Substitutions in an antibody Fv modelled against a bacterial KTSC domain-containing protein

The target, a bacterial KTSC domain-containing protein, had this sequence: MERQPVNSTNLISVGYDEDSSTLEVEFKTGVYRYYNVPAFEYERLMAANSHGVYFNANIRDNYPSERA

The starting Fv had these chains: VH: EVQLVQSGAEVKKPGESLKISCKGSGYTFAYYYIGWVRQMPGKGLEWMGIIEPYNSKTRYSPSFQGQVTISADKSITTAYLQWSSLKASDTAMYYCARASGRGWRILAYWGQGTLVTVSS VL: DIVMTQTPLSSPVTLGQPASISCRSSQSLVDSNGNTWLSWLQQRPGQPPRLLIYKASNRFSGVPDRFSGSGAGTDFTLKISRVEAEDVGVYYCMQTLQLPTTFGGGTKVEIK

Structure prediction before any mutation:
């Protein structure tokens, strides 16, 4: 899946595959996949003033994840 | 208050089609998964699949893939479960459910159920 | 698919006495962030399922404190400290770690 660079201290890039509902987030420490993420959540993440703050508050602990 | 209200009980014959509904209210319908769960008479719960109404994307349990169609109409805040040709083995209670959050994690909200009886 | 196994199938209990229900998963229900995606549902006779416990041990809003959940990894327990008449029904464990969502076979709690 293709990722777009983001301007964040903690997140390097973010990608989303609507067909599989999979969010992929690149951090300095690696790339992680988050499953069953609805498309609207991805849209809110990308529209947020701080991608890192939004991610930590709304995504990190609310969806199953694995290291990619 | 979040509510899921399902359509009424159905009595059908094998080979007939059926579409049952689950109307959501008290929240922004498009933003939350709706899932369907079957309970055959005297049996446990079986997850059938989910839909994201925002984009109409579905995921089915392998046991139900190709057996039913899950759909939604955001404009009337309603999800559907549909059979093109009912079998006697489709006799069951069918529930719709929604999670407390936008992911499919904590299934806090359940419809009242729709009893479907299929017999000759 | 993650297989969920519940025991016992039936738990007759004297009113006011404790009940204990076990659930075992075929693999760990802990994700990479340390969250455990195990829930307990109650289904009273003639009613839809009702959420009792989420993330193995958290009581859902409005659930009496006589209900408690414990366990981690693959072995989980639901306890009712003092069974009341309204607790009659079937209890299911459920995993939401991965699709397909899967349930235990159910444990019927009855008053004897």
């Amino acid at each position: 899946m293709e990722r777009q660079p983001v301007n964040s201290t903690n997140l390097i890039s973010v990608g989303y595959d609507e067909d599989s509902s999979t969010l992929e987030v690149e951090f300095k420490t690696g790339v992680y996949r988050y499953y069953n993420v609805p498309a609207f959540e991805y849209e809110r993440l990308m529209a947020a003033n701080s991608h890192g703050v939004y991610f930590n508050a709304n995504i990190r602990d609310n969806y199953p994840s694995e290291r990619a | 208050e979040v509510q899921l209200v399902q359509s009424g009980a159905e009595v059908k014959k094998p080979g007939e089609s059926l579409k049952i509904s689950c109307k959501g209210s008290g929240y922004t319908f498009a933003y939350y998964y709706i899932g369907w769960v079957r309970q055959m008479p005297g049996k446990g719960l079986e997850w059938m699949g989910i839909i994201e109404p925002y984009n109409s994307k579905t995921r089915y349990s392998p046991s139900f893939q190709g057996q039913v169609t899950i759909s939604a109409d955001k404009s009337i805040t309603t999800a559907y479960l549909q059979w093109s040709s009912l079998k006697a083995s489709d006799t069951a209670m069918y529930y719709c459910a929604r999670a407390s959050g936008r992911g499919w994690r904590i299934l806090a909200y359940w419809g009242q159920g729709t009893l479907v009886t299929v017999s000759s | 698919d993650i297989v969920m196994t519940q025991t016992p199938l039936s738990s007759p209990v004297t009113l006011g006495q404790p009940a204990s229900i076990s659930c075992r998963s075929s693999q760990s229900l802990v994700d990479s962030n340390g969250n455990t995606w195990l829930s307990w549902l109650q289904q009273r006779p003639g009613q839809p399922p009702r959420l009792l416990i989420y993330k193995a041990s958290n009581r859902f809003s409005g659930v009496p404190d006589r209900f408690s959940g414990s366990g981690a990894g693959t072995d989980f327990t639901l306890k009712i400290s003092r069974v009341e008449a309204e607790d009659v029904g079937v209890y299911y464990c459920m995993q939401t770690l991965q699709l397909p969502t899967t349930f235990g076979g159910g444990t019927k709690v009855e008053i004897k």

The site ran across the target's Glu18 to Ser21, Asn36 to Glu43 and Arg60 to Arg67 segments, a surface rich in acidic side chains with a nonpolar patch at Pro38, Ala39 and Phe40. The heavy chain mainly covered the first two segments and the light chain the third. Every structure and outcome here was computed, and binding was never measured. Residues are numbered sequentially along each chain, and each trial was built on and compared with the template, the best design up to that point.

Trial 1 was heavy-chain Arg102Ser, in CDR-H3. The arginine formed a salt bridge with target Glu41 and a hydrogen bond to target Tyr54, although it lay near the like charge of target Arg44. Due to this substitution, the predicted interaction was undermined. The variant could not be placed reliably on the target, but a short, neutral serine would presumably have given up the salt bridge.

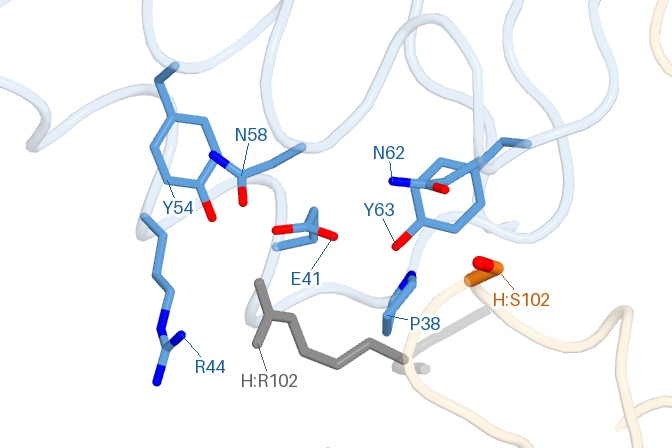
Heavy-chain Arg102Ser is overlaid on the template's pose, with the old side chain gray, the new one orange and target residues, including Glu41, Arg44 and Tyr54, blue. Dashes in these pictures mark polar contacts in a single prediction; the description keeps to bonds found in a majority of the models.

Trial 2 was light-chain Asp31Val + Trp37Gln, in CDR-L1. The aspartate grazed target Tyr63, Pro64 and Ser65, and the tryptophan rested against target Asn62. What the pair produced was weaker predicted binding. No dependable pose emerged. Losing the broad indole surface may have cost packing, though its effect could not be separated from that of the valine.

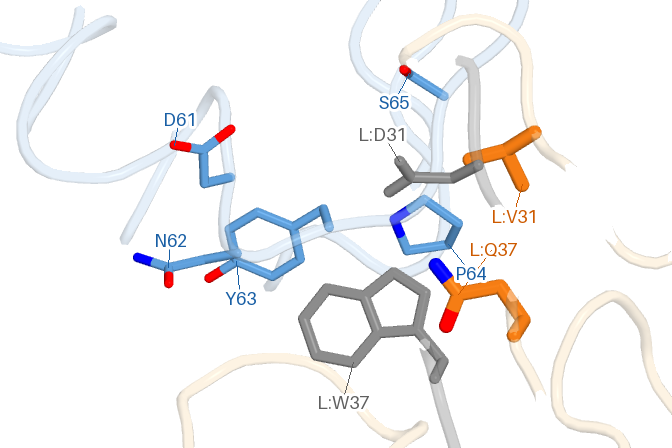
Light-chain Asp31Val + Trp37Gln is shown beside target Asp61 to Ser65.

Trial 3, heavy-chain Arg102Gln, returned to the arginine that reached target Glu41 and Tyr54. If glutamine stood there, binding was predicted to be poorer. Its contacts were uncertain. Glutamine keeps much of arginine's length and can donate hydrogen bonds, so the result pointed toward the missing charge.

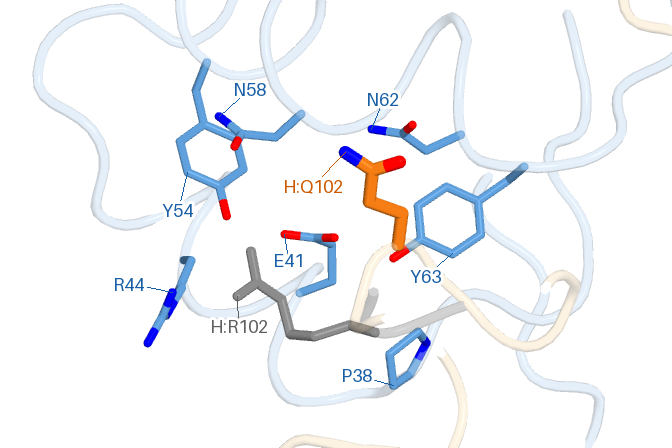
Heavy-chain Arg102Gln is overlaid on the template's pose near target Glu41, Arg44 and Tyr54.

Trial 4 was heavy-chain Tyr33His, in CDR-H1. The tyrosine lay against target Asn36 and Pro38 and hydrogen-bonded to the Asn36 backbone. With histidine, the modelled association seemed to deteriorate. The complex was poorly defined, but the smaller ring probably could not span the distance to that backbone as the tyrosine had.

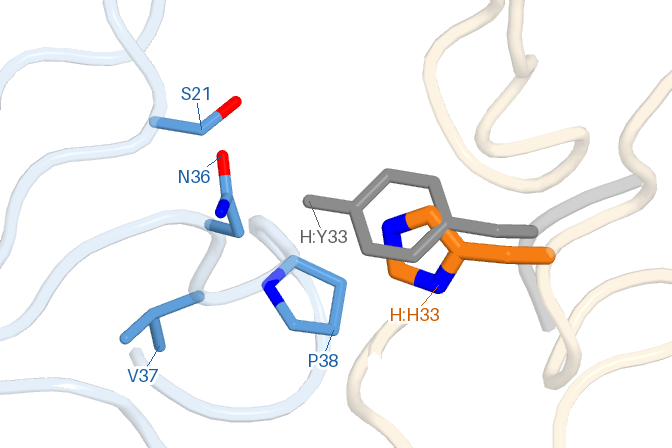
Heavy-chain Tyr33His is overlaid on the template's pose near target Asn36, Val37 and Pro38.

Trial 5 combined heavy-chain Tyr31Trp + light-chain Asp31Trp. The tyrosine leaned on target Phe40, while the aspartate only skimmed target Tyr63 to Ser65. Due to these substitutions, the computed interaction was weakened. There was no trustworthy geometry to inspect. Either indole might have been too bulky for its position.

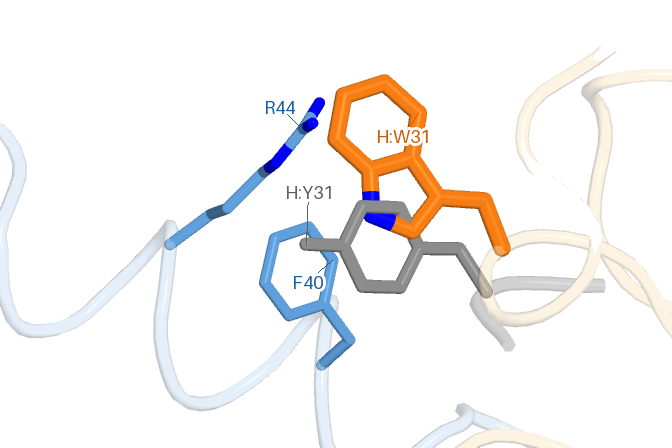
Heavy-chain Tyr31Trp is overlaid on the template's pose near target Phe40 and Arg44.

Trial 6 was heavy-chain Lys57His, in CDR-H2, where the lysine made a salt bridge with target Asp19. What histidine produced was weaker predicted binding. The variant's placement was unsettled, but histidine is shorter and mostly uncharged at neutral pH, and so was probably a poor partner for this acidic loop.

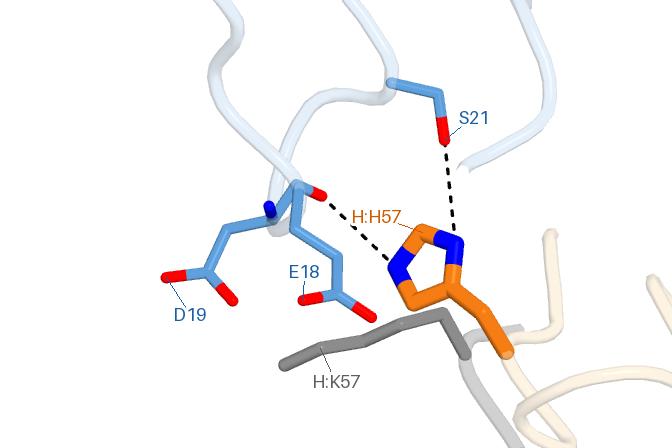
Heavy-chain Lys57His is shown with target Glu18, Asp19 and Ser21.

Trial 7 was heavy-chain Tyr54His + Gly103Asn. The tyrosine covered target Ala39, Phe40 and Glu43 and hydrogen-bonded to that glutamate; the glycine brushed target Asn36 and Tyr63. If both were replaced, binding was expected to be poorer. No clear pose was obtained. Reduced cover of the target helix and crowding where the glycine had been were both plausible causes.

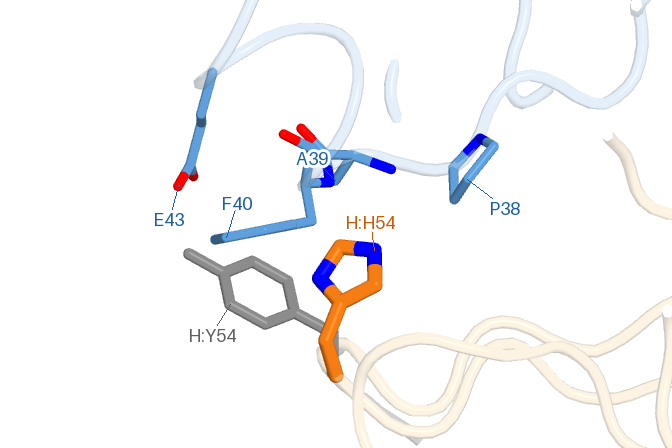
Heavy-chain Tyr54His is overlaid on the template's pose near target Ala39, Phe40 and Glu43.

Trial 8 was heavy-chain Arg59Glu + Arg102Leu. The first arginine hydrogen-bonded to target Asn36 and the backbone of target Ser20, and the second paired with target Glu41. With these substitutions, the modelled association seemed to worsen. The new contacts could not be assigned. Removing two positive charges and adding a negative one probably suited this acidic surface badly.

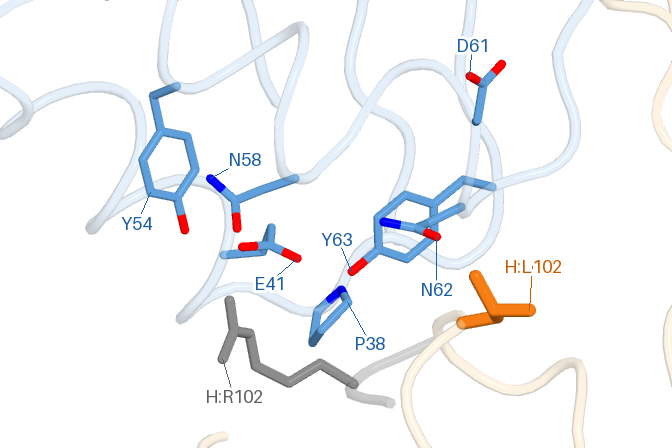
Heavy-chain Arg102Leu is overlaid on the template's pose near target Pro38, Glu41 and Tyr54.

Trial 9, heavy-chain Arg102Trp, put a large aromatic in place of the arginine contacting target Glu41 and Tyr54. Due to the tryptophan, the predicted interaction was undermined, and the pose was again doubtful. Small, polar and aromatic replacements had each lost ground alone, which suggested that neither bulk nor hydrogen bonding could stand in for the charge in this template.

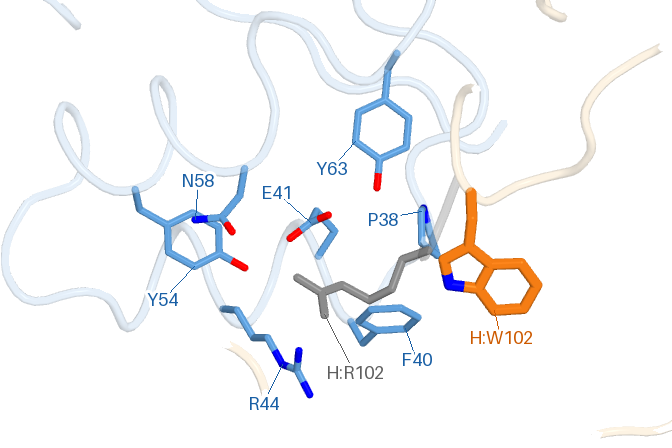
Heavy-chain Arg102Trp is shown with target Phe40, Glu41, Arg44 and Tyr54.

Trial 10 was heavy-chain Glu52Tyr + Lys57Asn. The glutamate sat against target Pro38 and Ala39 and hydrogen-bonded to the Ala39 backbone, while the lysine paired with target Asp19. What this combination produced was weaker computed binding, with no reliable arrangement of the complex. A carboxylate suits the exposed backbone amides at the start of a helix, so losing it may have mattered, as may losing the salt bridge.

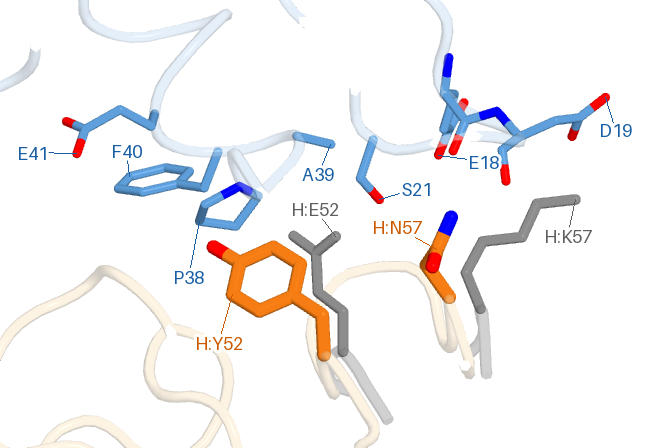
Heavy-chain Glu52Tyr + Lys57Asn is overlaid on the template's pose near target Asp19, Pro38 and Ala39.

Trial 11 was heavy-chain Arg59Gln, changing only the arginine that bonded to target Ser20 and Asn36. If this substitution was made, binding was predicted to be poorer. Where the glutamine would sit remained unclear; it may have lacked the reach to bridge the two target loops, or the charge to complement nearby acids.

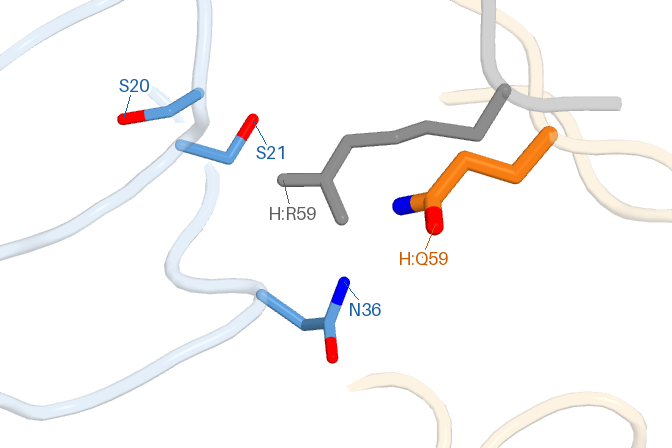
Heavy-chain Arg59Gln is shown with target Ser20, Ser21 and Asn36.

Trial 12 was heavy-chain Tyr54Trp + Asn55Glu. The tyrosine lay along target Ala39, Phe40 and Glu43, and the asparagine hydrogen-bonded to target Glu18. With this pair, the modelled association seemed to deteriorate. The structure was too uncertain to read, but the new glutamate could have repelled target Glu18, and tryptophan lacked the hydroxyl that probably bonded to target Glu43.

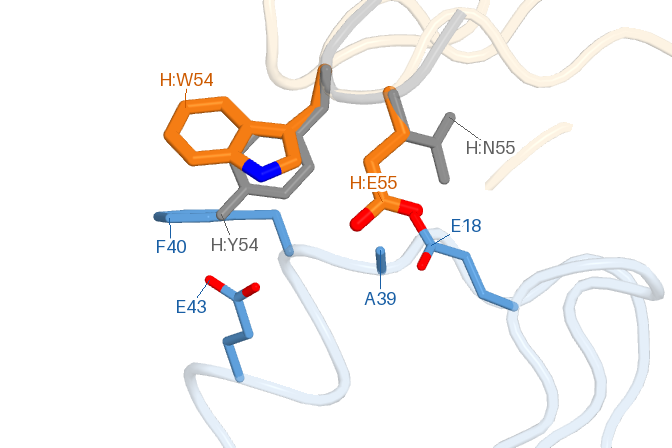
Heavy-chain Tyr54Trp + Asn55Glu is overlaid on the template's pose near target Glu18, Phe40 and Glu43.

Trial 13 was heavy-chain Gly101Glu, at a CDR-H3 position with no persistent target contact. Due to this substitution, the predicted interaction was greatly reinforced, and the variant became the template. The glutamate made no lasting contact either. Elsewhere, heavy-chain Arg59 gained a hydrogen bond to the backbone of target Asp19 and packing against target Ser20, and heavy-chain Arg102 gained a hydrogen bond to target Asn58. These contacts did not readily explain so large a change. Replacing a flexible glycine may have steadied the loop in a shape suited to the site.

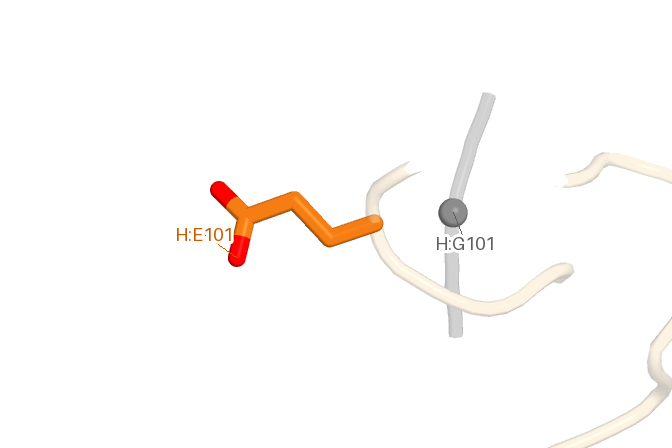
Heavy-chain Gly101Glu is shown with no target residue near enough to draw.

Trial 14 was heavy-chain Tyr31Thr + Trp104Ser, on the template carrying Glu101. The tyrosine touched target Phe40, and the tryptophan rested on target Asn36 and Tyr63. What the pair produced was tighter predicted binding, and both substitutions were carried forward. Threonine still met target Phe40. Serine stayed against target Tyr63, hydrogen-bonded to the backbone of target Asn36 and made a main-chain hydrogen bond with target Asn62. Heavy-chain Arg102 lost its bond to target Asn58, but also its unfavorable proximity to target Arg44. Smaller side chains may have let the loops seat more closely, though neither substitution was tested alone.

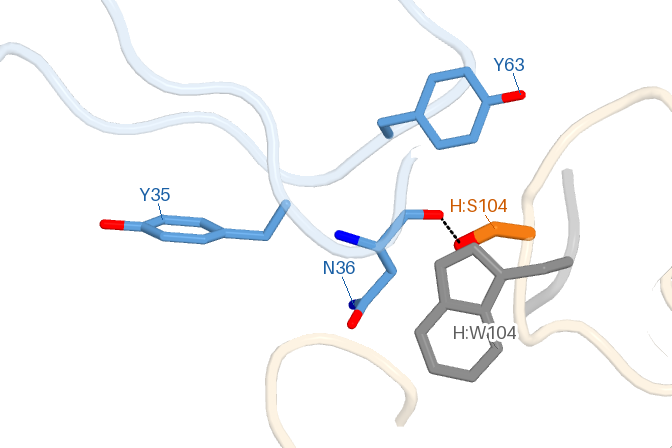
Heavy-chain Trp104Ser is shown with target Tyr35, Asn36 and Tyr63.

Trial 15 was heavy-chain Arg105Asn, in CDR-H3. In the template, the arginine lay against target Asn36 and hydrogen-bonded to it. With asparagine, the modelled association seemed to improve, and the substitution was kept. The packing remained but the hydrogen bond went, as did the one from heavy-chain Arg59 to the backbone of target Asp19. The contacts therefore did not account for the gain; perhaps a compact, neutral side chain was easier to accommodate.

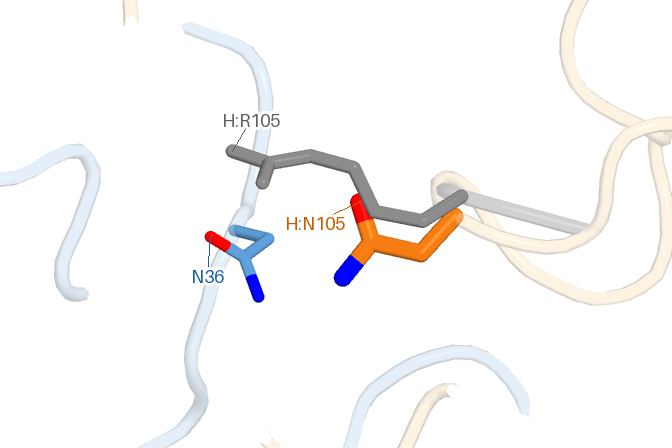
Heavy-chain Arg105Asn is shown beside target Asn36.

The best design overall carried heavy-chain Tyr31Thr + Gly101Glu + Trp104Ser + Arg105Asn and an unchanged light chain. It ranked far above the start, with a confidently predicted interface. Its sequence was: VH: EVQLVQSGAEVKKPGESLKISCKGSGYTFATYYIGWVRQMPGKGLEWMGIIEPYNSKTRYSPSFQGQVTISADKSITTAYLQWSSLKASDTAMYYCARASERGSNILAYWGQGTLVTVSS VL: DIVMTQTPLSSPVTLGQPASISCRSSQSLVDSNGNTWLSWLQQRPGQPPRLLIYKASNRFSGVPDRFSGSGAGTDFTLKISRVEAEDVGVYYCMQTLQLPTTFGGGTKVEIK

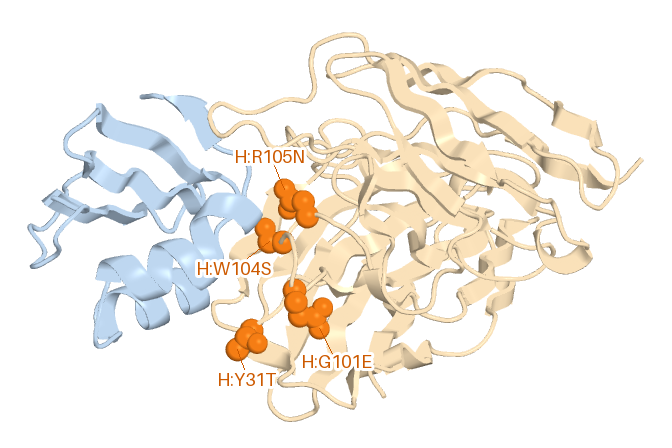
The final complex is shown with the target pale blue, the binder pale orange and side chains that differ from the start as orange spheres.

Against this target, the predictions favored heavy-chain tyrosines at 33 and 54, combining packing with hydrogen bonds along target Asn36 to Glu43, and heavy-chain Glu52 at the backbone of target Ala39 and Phe40. Facing the acidic Glu18 to Ser20 loop of the target, they favored neutral Asn55 and positive Lys57 and Arg59 on the heavy chain. Light-chain Asp31, Ser32, Asn33, Asn35 and Lys55 supplied hydrogen bonds along target Arg60 to Glu66, and light-chain Trp37 supplied a broad aromatic face. Several of these preferences rested only on contacts or paired substitutions.

In heavy-chain CDR-H3, the predictions preferred glutamate to glycine at 101 and small polar residues at 104 and 105, with Ser104 tested only alongside heavy-chain Thr31. Heavy-chain Arg102 beat every replacement in the starting design, although it was not among the final interface contacts. The changes to avoid, by these predictions, were removing positive charge opposite the target's acids, shrinking heavy-chain Tyr33 to histidine, and assuming that a larger aromatic would pack better.